Client: My target is the sulfur carrier subunit of molybdopterin synthase from Agaricomycetes. The site spans strands, their neighbouring loops and a little helix, and my design is an 88-residue helical minibinder.

Target: MSQPDITVLYFAAASTATGLTEQLVTLPASQYPLSSLSGFLVSLHPDVGLDKILQSSQWSVNAEMVDNVEEVVLKGGEEVAVICPVSGG

Starting binder: PSEAEREAVQLARFSRRMLGRVEEAIATESAKTVYKKYRAAVNVIAMFRSDMYEKDYRQIAQQARDVAEAVRDSKYRGKALQEFKELQ

This is the structural model for those sequences.
């Protein structure tokens, strides 16, 4: 029995928009592309401007910055951080 | 705790983890990969400096300096030394 969950960390504008510093997210599939995650997260937090924030953000997986989002497939258990170019301060 | 307090704690934890990943990479990854991870970590830490508690930032900055010295002892020593200044 497997629960394909990840933990999403929100910082700066992303944390302000969502009201969360982290979120346990159940993936829609057992092999889920990181490139698809932004749209999924927007669907979980509609109408808060997250779509714009994520468009300009960098990503990390398991505390390693991602160079090419298209090369990453999530399988569950990862920590994914949204790194916005603008801090909340 | 307030949202700002939770974010500050999470930033410190995340920053320490990023530096830990760089340190792990020294033993197992190419010098190019180690340098890239180090620079990415330093850039994120610097970007969020004002959002951390001062105590946490000082500890993280010291960790970054310790990691920079370890990277300096690898094939990327000159480049890592230059990036060290960004956290002062």
């Amino acid at each position: 029995m497997s629960q394909p969950d990840i933990t999403v960390l929100y910082f700066a504008a992303a944390s302000t928009a969502t009201g969360l510093t982290e979120q346990l997210v159940t993936l829609p599939a057992s092999q889920y592309p990181l490139s698809s995650l932004s749209g999924f997260l927007v669907s979980l937090h509609p109408d808060v401007g997250l779509d714009k924030i994520l468009q300009s953000s960098q990503w990390s997986v398991n505390a390693e910055m991602v160079d090419n989002v298209e090369e990453v497939v999530l399988k569950g258990g990862e920590e994914v951080a949204v790194i916005c170019p603008v801090s909340g301060g | 705790p307030s949202e700002a307090e939770r974010e500050a704690v999470q930033l410190a934890r995340f920053s320490r983890r990023m530096l830990g990943r760089v340190e792990e990479a020294i033993a197992t990854e190419s010098a190019k990969t180690v340098y890239k991870k180090y620079r990415a970590a330093v850039n994120v830490i610097a970007m969020f400096r004002s959002d951390m508690y001062e105590k946490d930032y000082r500890q993280i900055a010291q960790q970054a300096r310790d990691v920079a010295e370890a990277v300096r002892d690898s094939k990327y020593r000159g480049k890592a030394l230059q990036e060290f200044k960004e956290l002062q």

Consultant: Every structure and binding effect here is a model's prediction, with no measurement behind it.

Client: The first step is M18W in binder helix 1, where methionine rests against target A63 and M65. Does it strengthen or weaken the complex?

Consultant: It is predicted to weaken it greatly. Tryptophan keeps both contacts and hydrogen-bonds to A63's backbone, but binder M47 loses target P85. The ring may be too bulky, so the start remains our template, the best design so far.

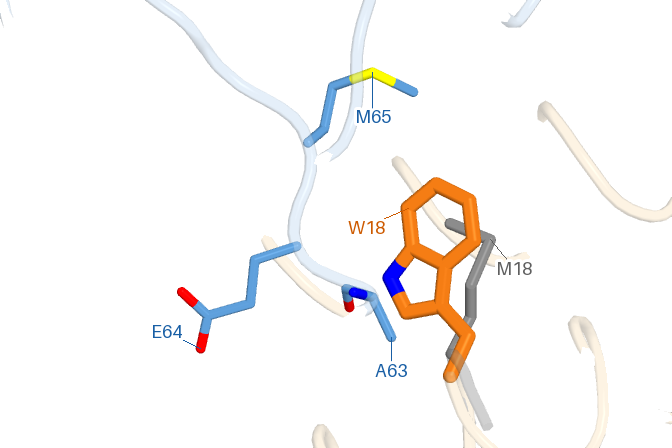
M18W beside target A63, E64 and M65, with the old side chain gray, the new one orange and target residues blue. These views use one predicted model apiece and draw its polar contacts as dashes; only those that persist from model to model count as bonds in the text.

Client: Binder F14, in helix 1, touches target L9, F11, S60, A63, A81 and I83. Weaker or stronger with F14L?

Consultant: Stronger, by prediction, and it becomes the template. Leucine keeps only F11 and A63, but binder R13 gains a salt bridge to target E79, and binder F48 reaches target V86. A smaller side chain may let its neighbours settle.

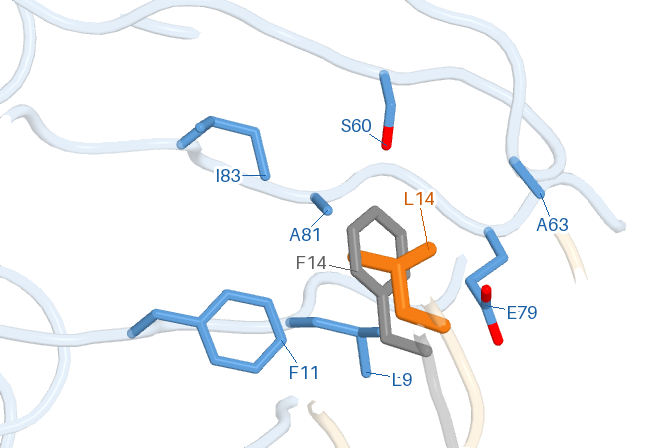
F14L among target L9, F11, S60, A63, A81 and I83.

Client: Binder R21, in helix 1, meets target A63 and E64 and hydrogen-bonds to N62's backbone. Would R21F hurt binding?

Consultant: Yes, it's predicted to hurt badly. Phenylalanine still meets A63 and E64 but cannot make the hydrogen bond. This acidic loop probably prefers a positive, polar partner.

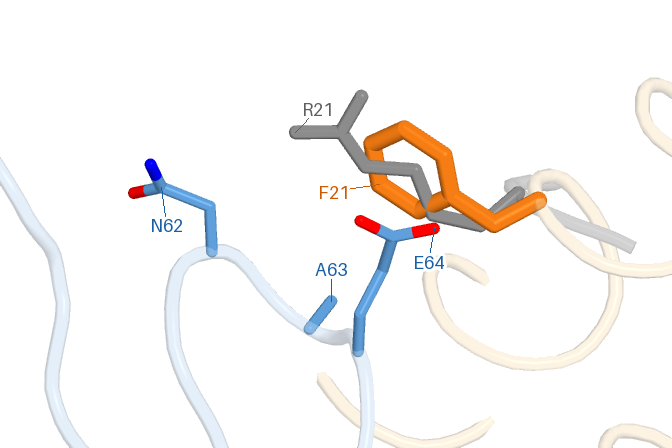
R21F beside target N62, A63 and E64.

Client: I'm considering ordering F48A, in helix 2, where the ring lies against target F11, I83 and V86. Better or worse than the template?

Consultant: Far worse; predicted binding drops. Alanine only grazes V86, and binder M47 loses that residue, probably leaving a hydrophobic patch poorly covered.

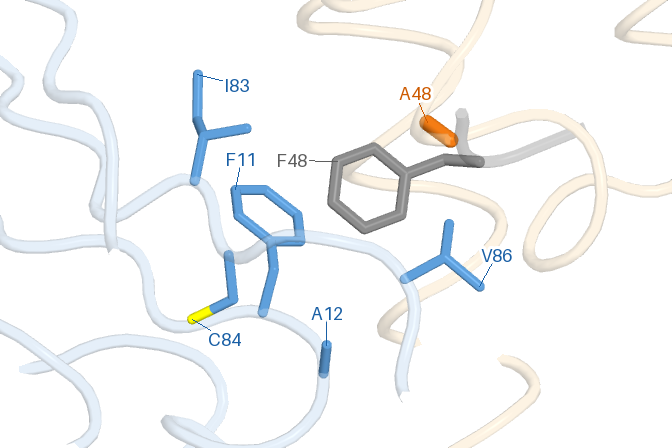
F48A facing target F11, I83 and V86.

Client: Binder R13, in helix 1, forms that salt bridge with target E79. What happens with R13Y?

Consultant: Modelled binding gets weaker. Tyrosine touches E79 and hydrogen-bonds to it, but a neutral partner apparently cannot replace the charge pair.

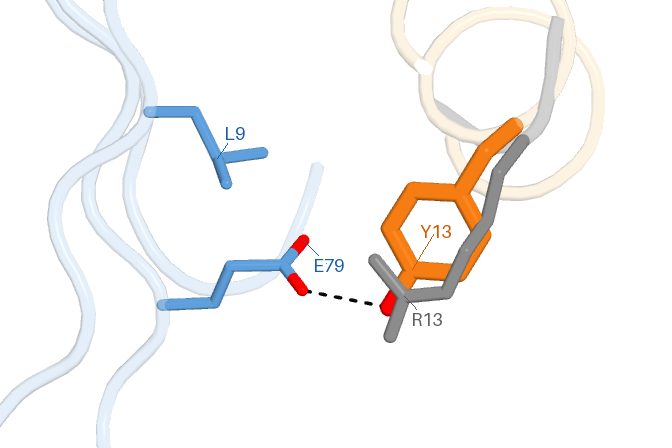
R13Y near target L9 and E79.

Client: Binder E3, early in helix 1, only skims target S15, G19, L20 and T21. Verdict on E3L?

Consultant: Beneficial in the prediction, so it joins the template. Leucine settles against S15, G19 and L20, while binder M47 trades target V86 for I83. Leucine probably tolerates partial burial better than a carboxylate does.

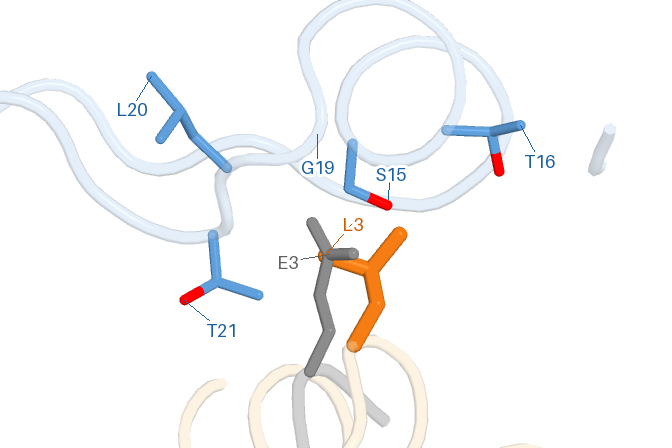
E3L beside target S15, G19, L20 and T21.

Client: Binder A40, in helix 2, touches target M65. Does A40K strengthen or weaken the complex?

Consultant: Neither, as modelled, so alanine stays. Lysine keeps M65 and forms a salt bridge with target D67, but binder K36 loses its own bridge there, which may cancel any gain.

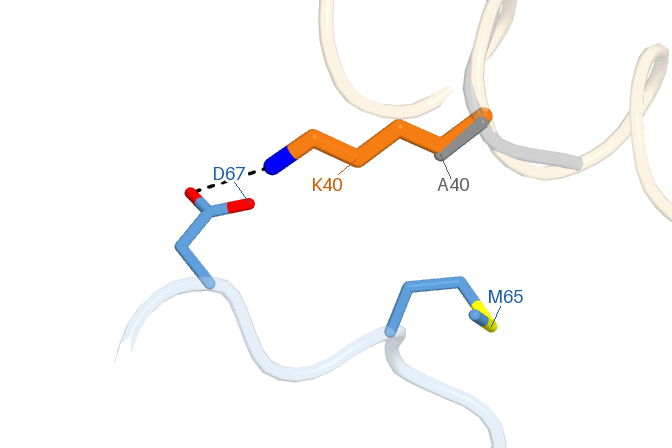
A40K near target M65 and D67.

Client: Binder L3 now lies against target S15, G19 and L20. Weaker or stronger with L3R?

Consultant: Neither, by prediction, and leucine stays. Arginine hydrogen-bonds to S15 and lies along G19, L20 and T21. Its long stem can plausibly cover the surface much as leucine does.

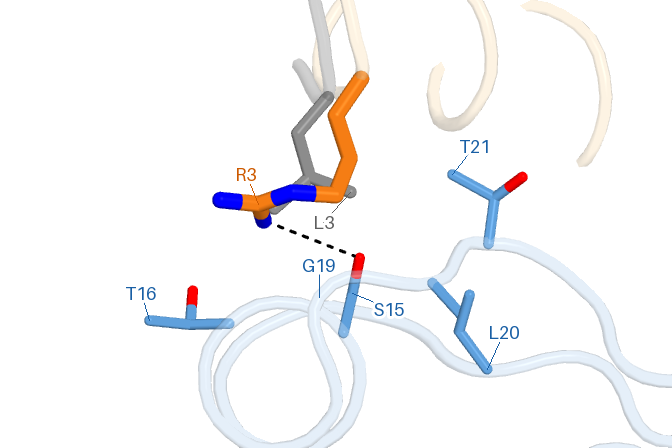
L3R beside target S15, G19, L20 and T21.

Client: Binder E7, in helix 1, touches target F11 and hydrogen-bonds to S15 and A12's backbone. Would E7N hurt?

Consultant: No, little effect is expected, and the template is unchanged. Asparagine keeps only the S15 bond, suggesting the other contacts add little.

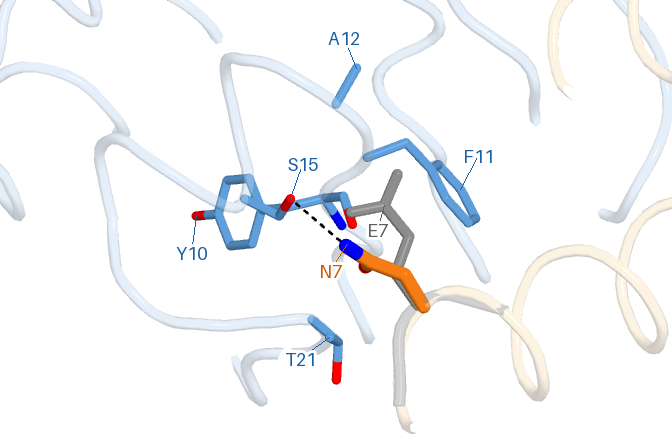
E7N near target F11, A12 and S15.

Client: Binder R17, in helix 1, touches target A63 and pairs with E79's charge. If I order R17Y, should it bind better or worse?

Consultant: Much worse, as computed. Tyrosine hydrogen-bonds to E79 and meets target L9 and F11, and the binder shifts. Despite new contacts with target A12 and V86, binder L3 loses target S15 and L20, and binder R6 loses target T21. The salt bridge may anchor the helix.

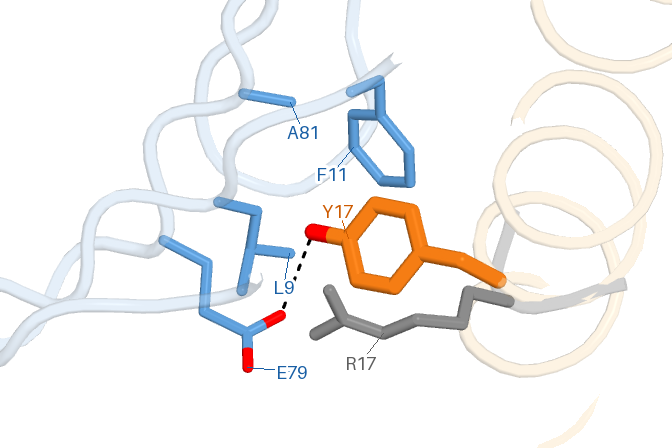
R17Y near target L9, F11, E79 and A81, with the old binder laid onto the new pose.

Client: Binder R6, in helix 1, leans on target T21. What happens with R6Y?

Consultant: Predicted binding gets weaker. Tyrosine still touches T21, and binder R17 gains target N62, so the contacts don't explain the decline.

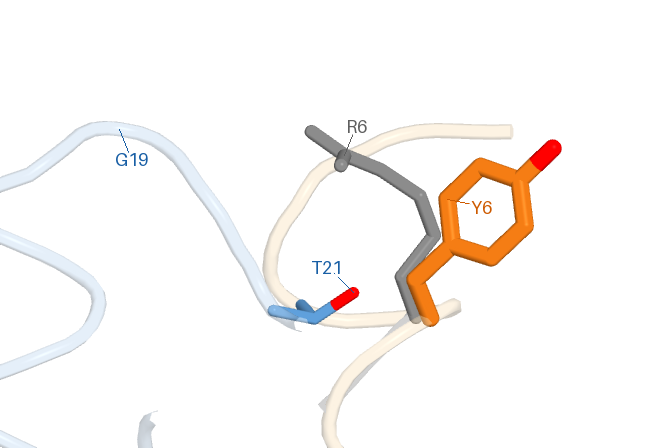
R6Y beside target G19 and T21.

Client: Binder K36, in helix 2, has a salt bridge to target D67. Verdict on K36I?

Consultant: Neutral in the model, so lysine stays. Isoleucine makes no lasting target contact. The bridge seems dispensable, as charge pairs exposed to water often are.

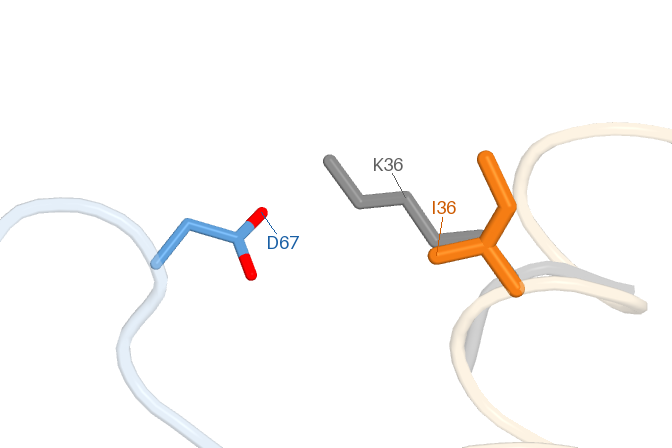
K36I near target D67.

Client: Binder Q10, in helix 1, touches target F11 and hydrogen-bonds to E22. Does Q10K strengthen or weaken the complex?

Consultant: It's predicted to do neither, so glutamine stays. Lysine keeps F11, forms a salt bridge with E22 and hydrogen-bonds to target T21. Binder R13 also pairs with E22, while binder L3 loses target S15, perhaps offsetting the gains.

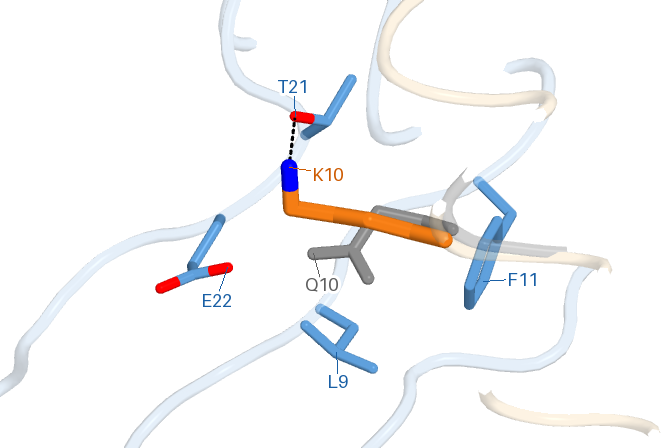
Q10K among target F11, T21 and E22.

Client: Binder K85, in helix 4, has no persistent target contact. Weaker or stronger with K85E?

Consultant: Neither, as computed, and the swap isn't kept. Glutamate also stays clear of the target, probably too distant for the charge reversal to matter.

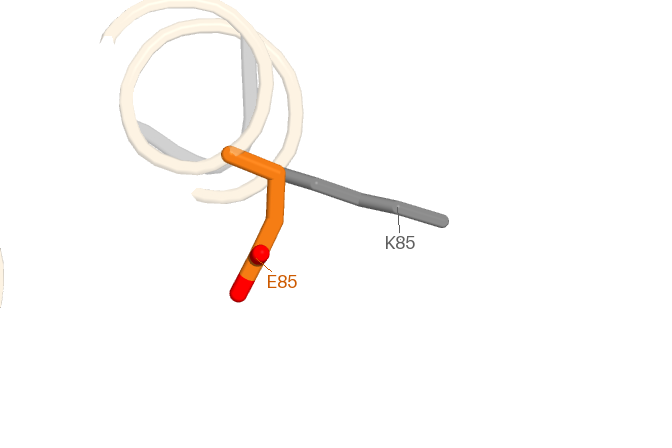
K85E, with no target residue close enough to draw.

Client: Binder M18 still rests against target A63 and M65. Would M18S hurt?

Consultant: Yes, it's predicted to hurt. Serine hydrogen-bonds to A63's backbone but gives up M65, and binder L3 and M47 lose target S15 and I83, respectively. Taken with tryptophan, this suggests that a flexible, medium-sized hydrophobic group matters more than that bond.

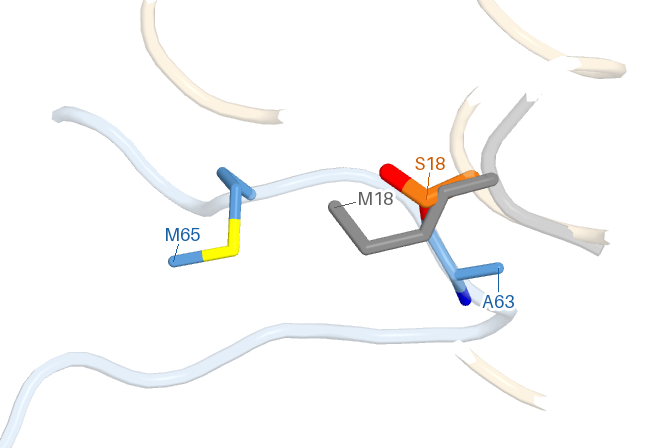
M18S beside target A63 and M65.

Client: I'm weighing an order for Q10R, replacing the glutamine that meets target F11 and E22. Better or worse than the template?

Consultant: Far worse; expected binding drops. Arginine touches target F11 and T21 and hydrogen-bonds to the Y10 and T21 backbones, but misses E22. Binder L3 loses target S15 and L20, and binder R6 loses T21. Since lysine is tolerated, the larger head group is a likelier cause than the charge.

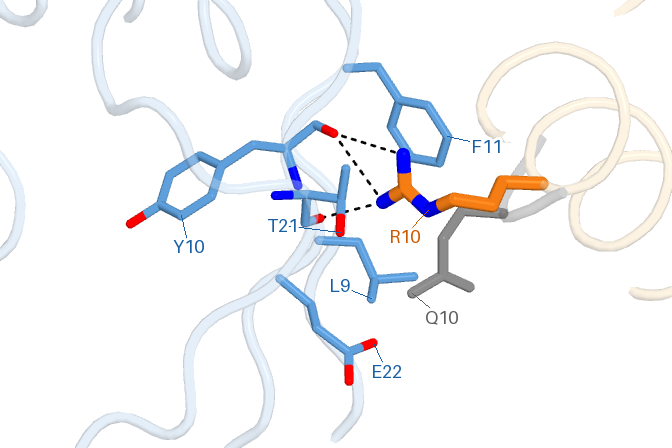
Q10R among target Y10, F11, T21 and E22.

Client: Binder D51, in helix 2, has no stable target partner. What happens with D51L?

Consultant: Predicted binding improves, and the template takes the swap. Leucine reaches target A12 and V86, probably extending the hydrophobic patch around binder F48, which gains target C84. Binder Q10 gains target L9, although the contacts of binder L3 with target S15 and binder R13 with target E79 lapse.

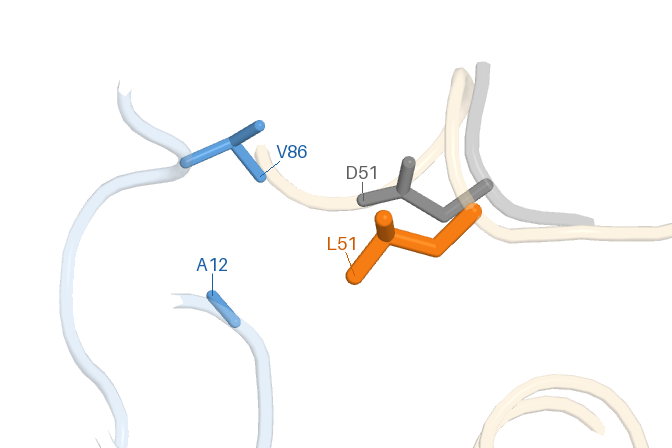
D51L beside target A12 and V86.

Client: Which design is best overall?

Consultant: The one carrying F14L, E3L and D51L, which is predicted to bind far better than the start, with a confidently modelled interface.

Its sequence: PSLAEREAVQLARLSRRMLGRVEEAIATESAKTVYKKYRAAVNVIAMFRSLMYEKDYRQIAQQARDVAEAVRDSKYRGKALQEFKELQ

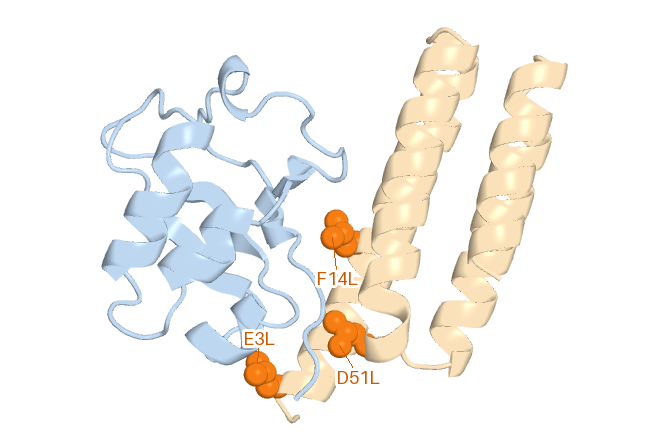
The whole final complex, target pale blue and binder pale orange, with the side chains changed by E3L, F14L and D51L as orange spheres.

Client: So what does this target want from a binder?

Consultant: The predictions favor a well-fitted hydrophobic centre on helices 1 and 2. That means binder L14 against target F11 and A63, binder M18 against target A63 and M65, and a large group like binder F48 over target F11, I83 and V86. Leucine at binder position 51 extends the patch, and leucine or arginine at 3 covers target G19 and L20.

Around that centre, they favor binder R17 facing target E79, binder R21 at the target's N62 to E64 loop, and glutamine or lysine at 10 reaching target E22. Binder positions 7, 36, 40 and 85 tolerate the swaps tried. The predictions argue against trading the binder's arginines at 6, 13, 17 or 21 for aromatics, against arginine at 10, and against shrinking 48 or making 18 much larger or smaller.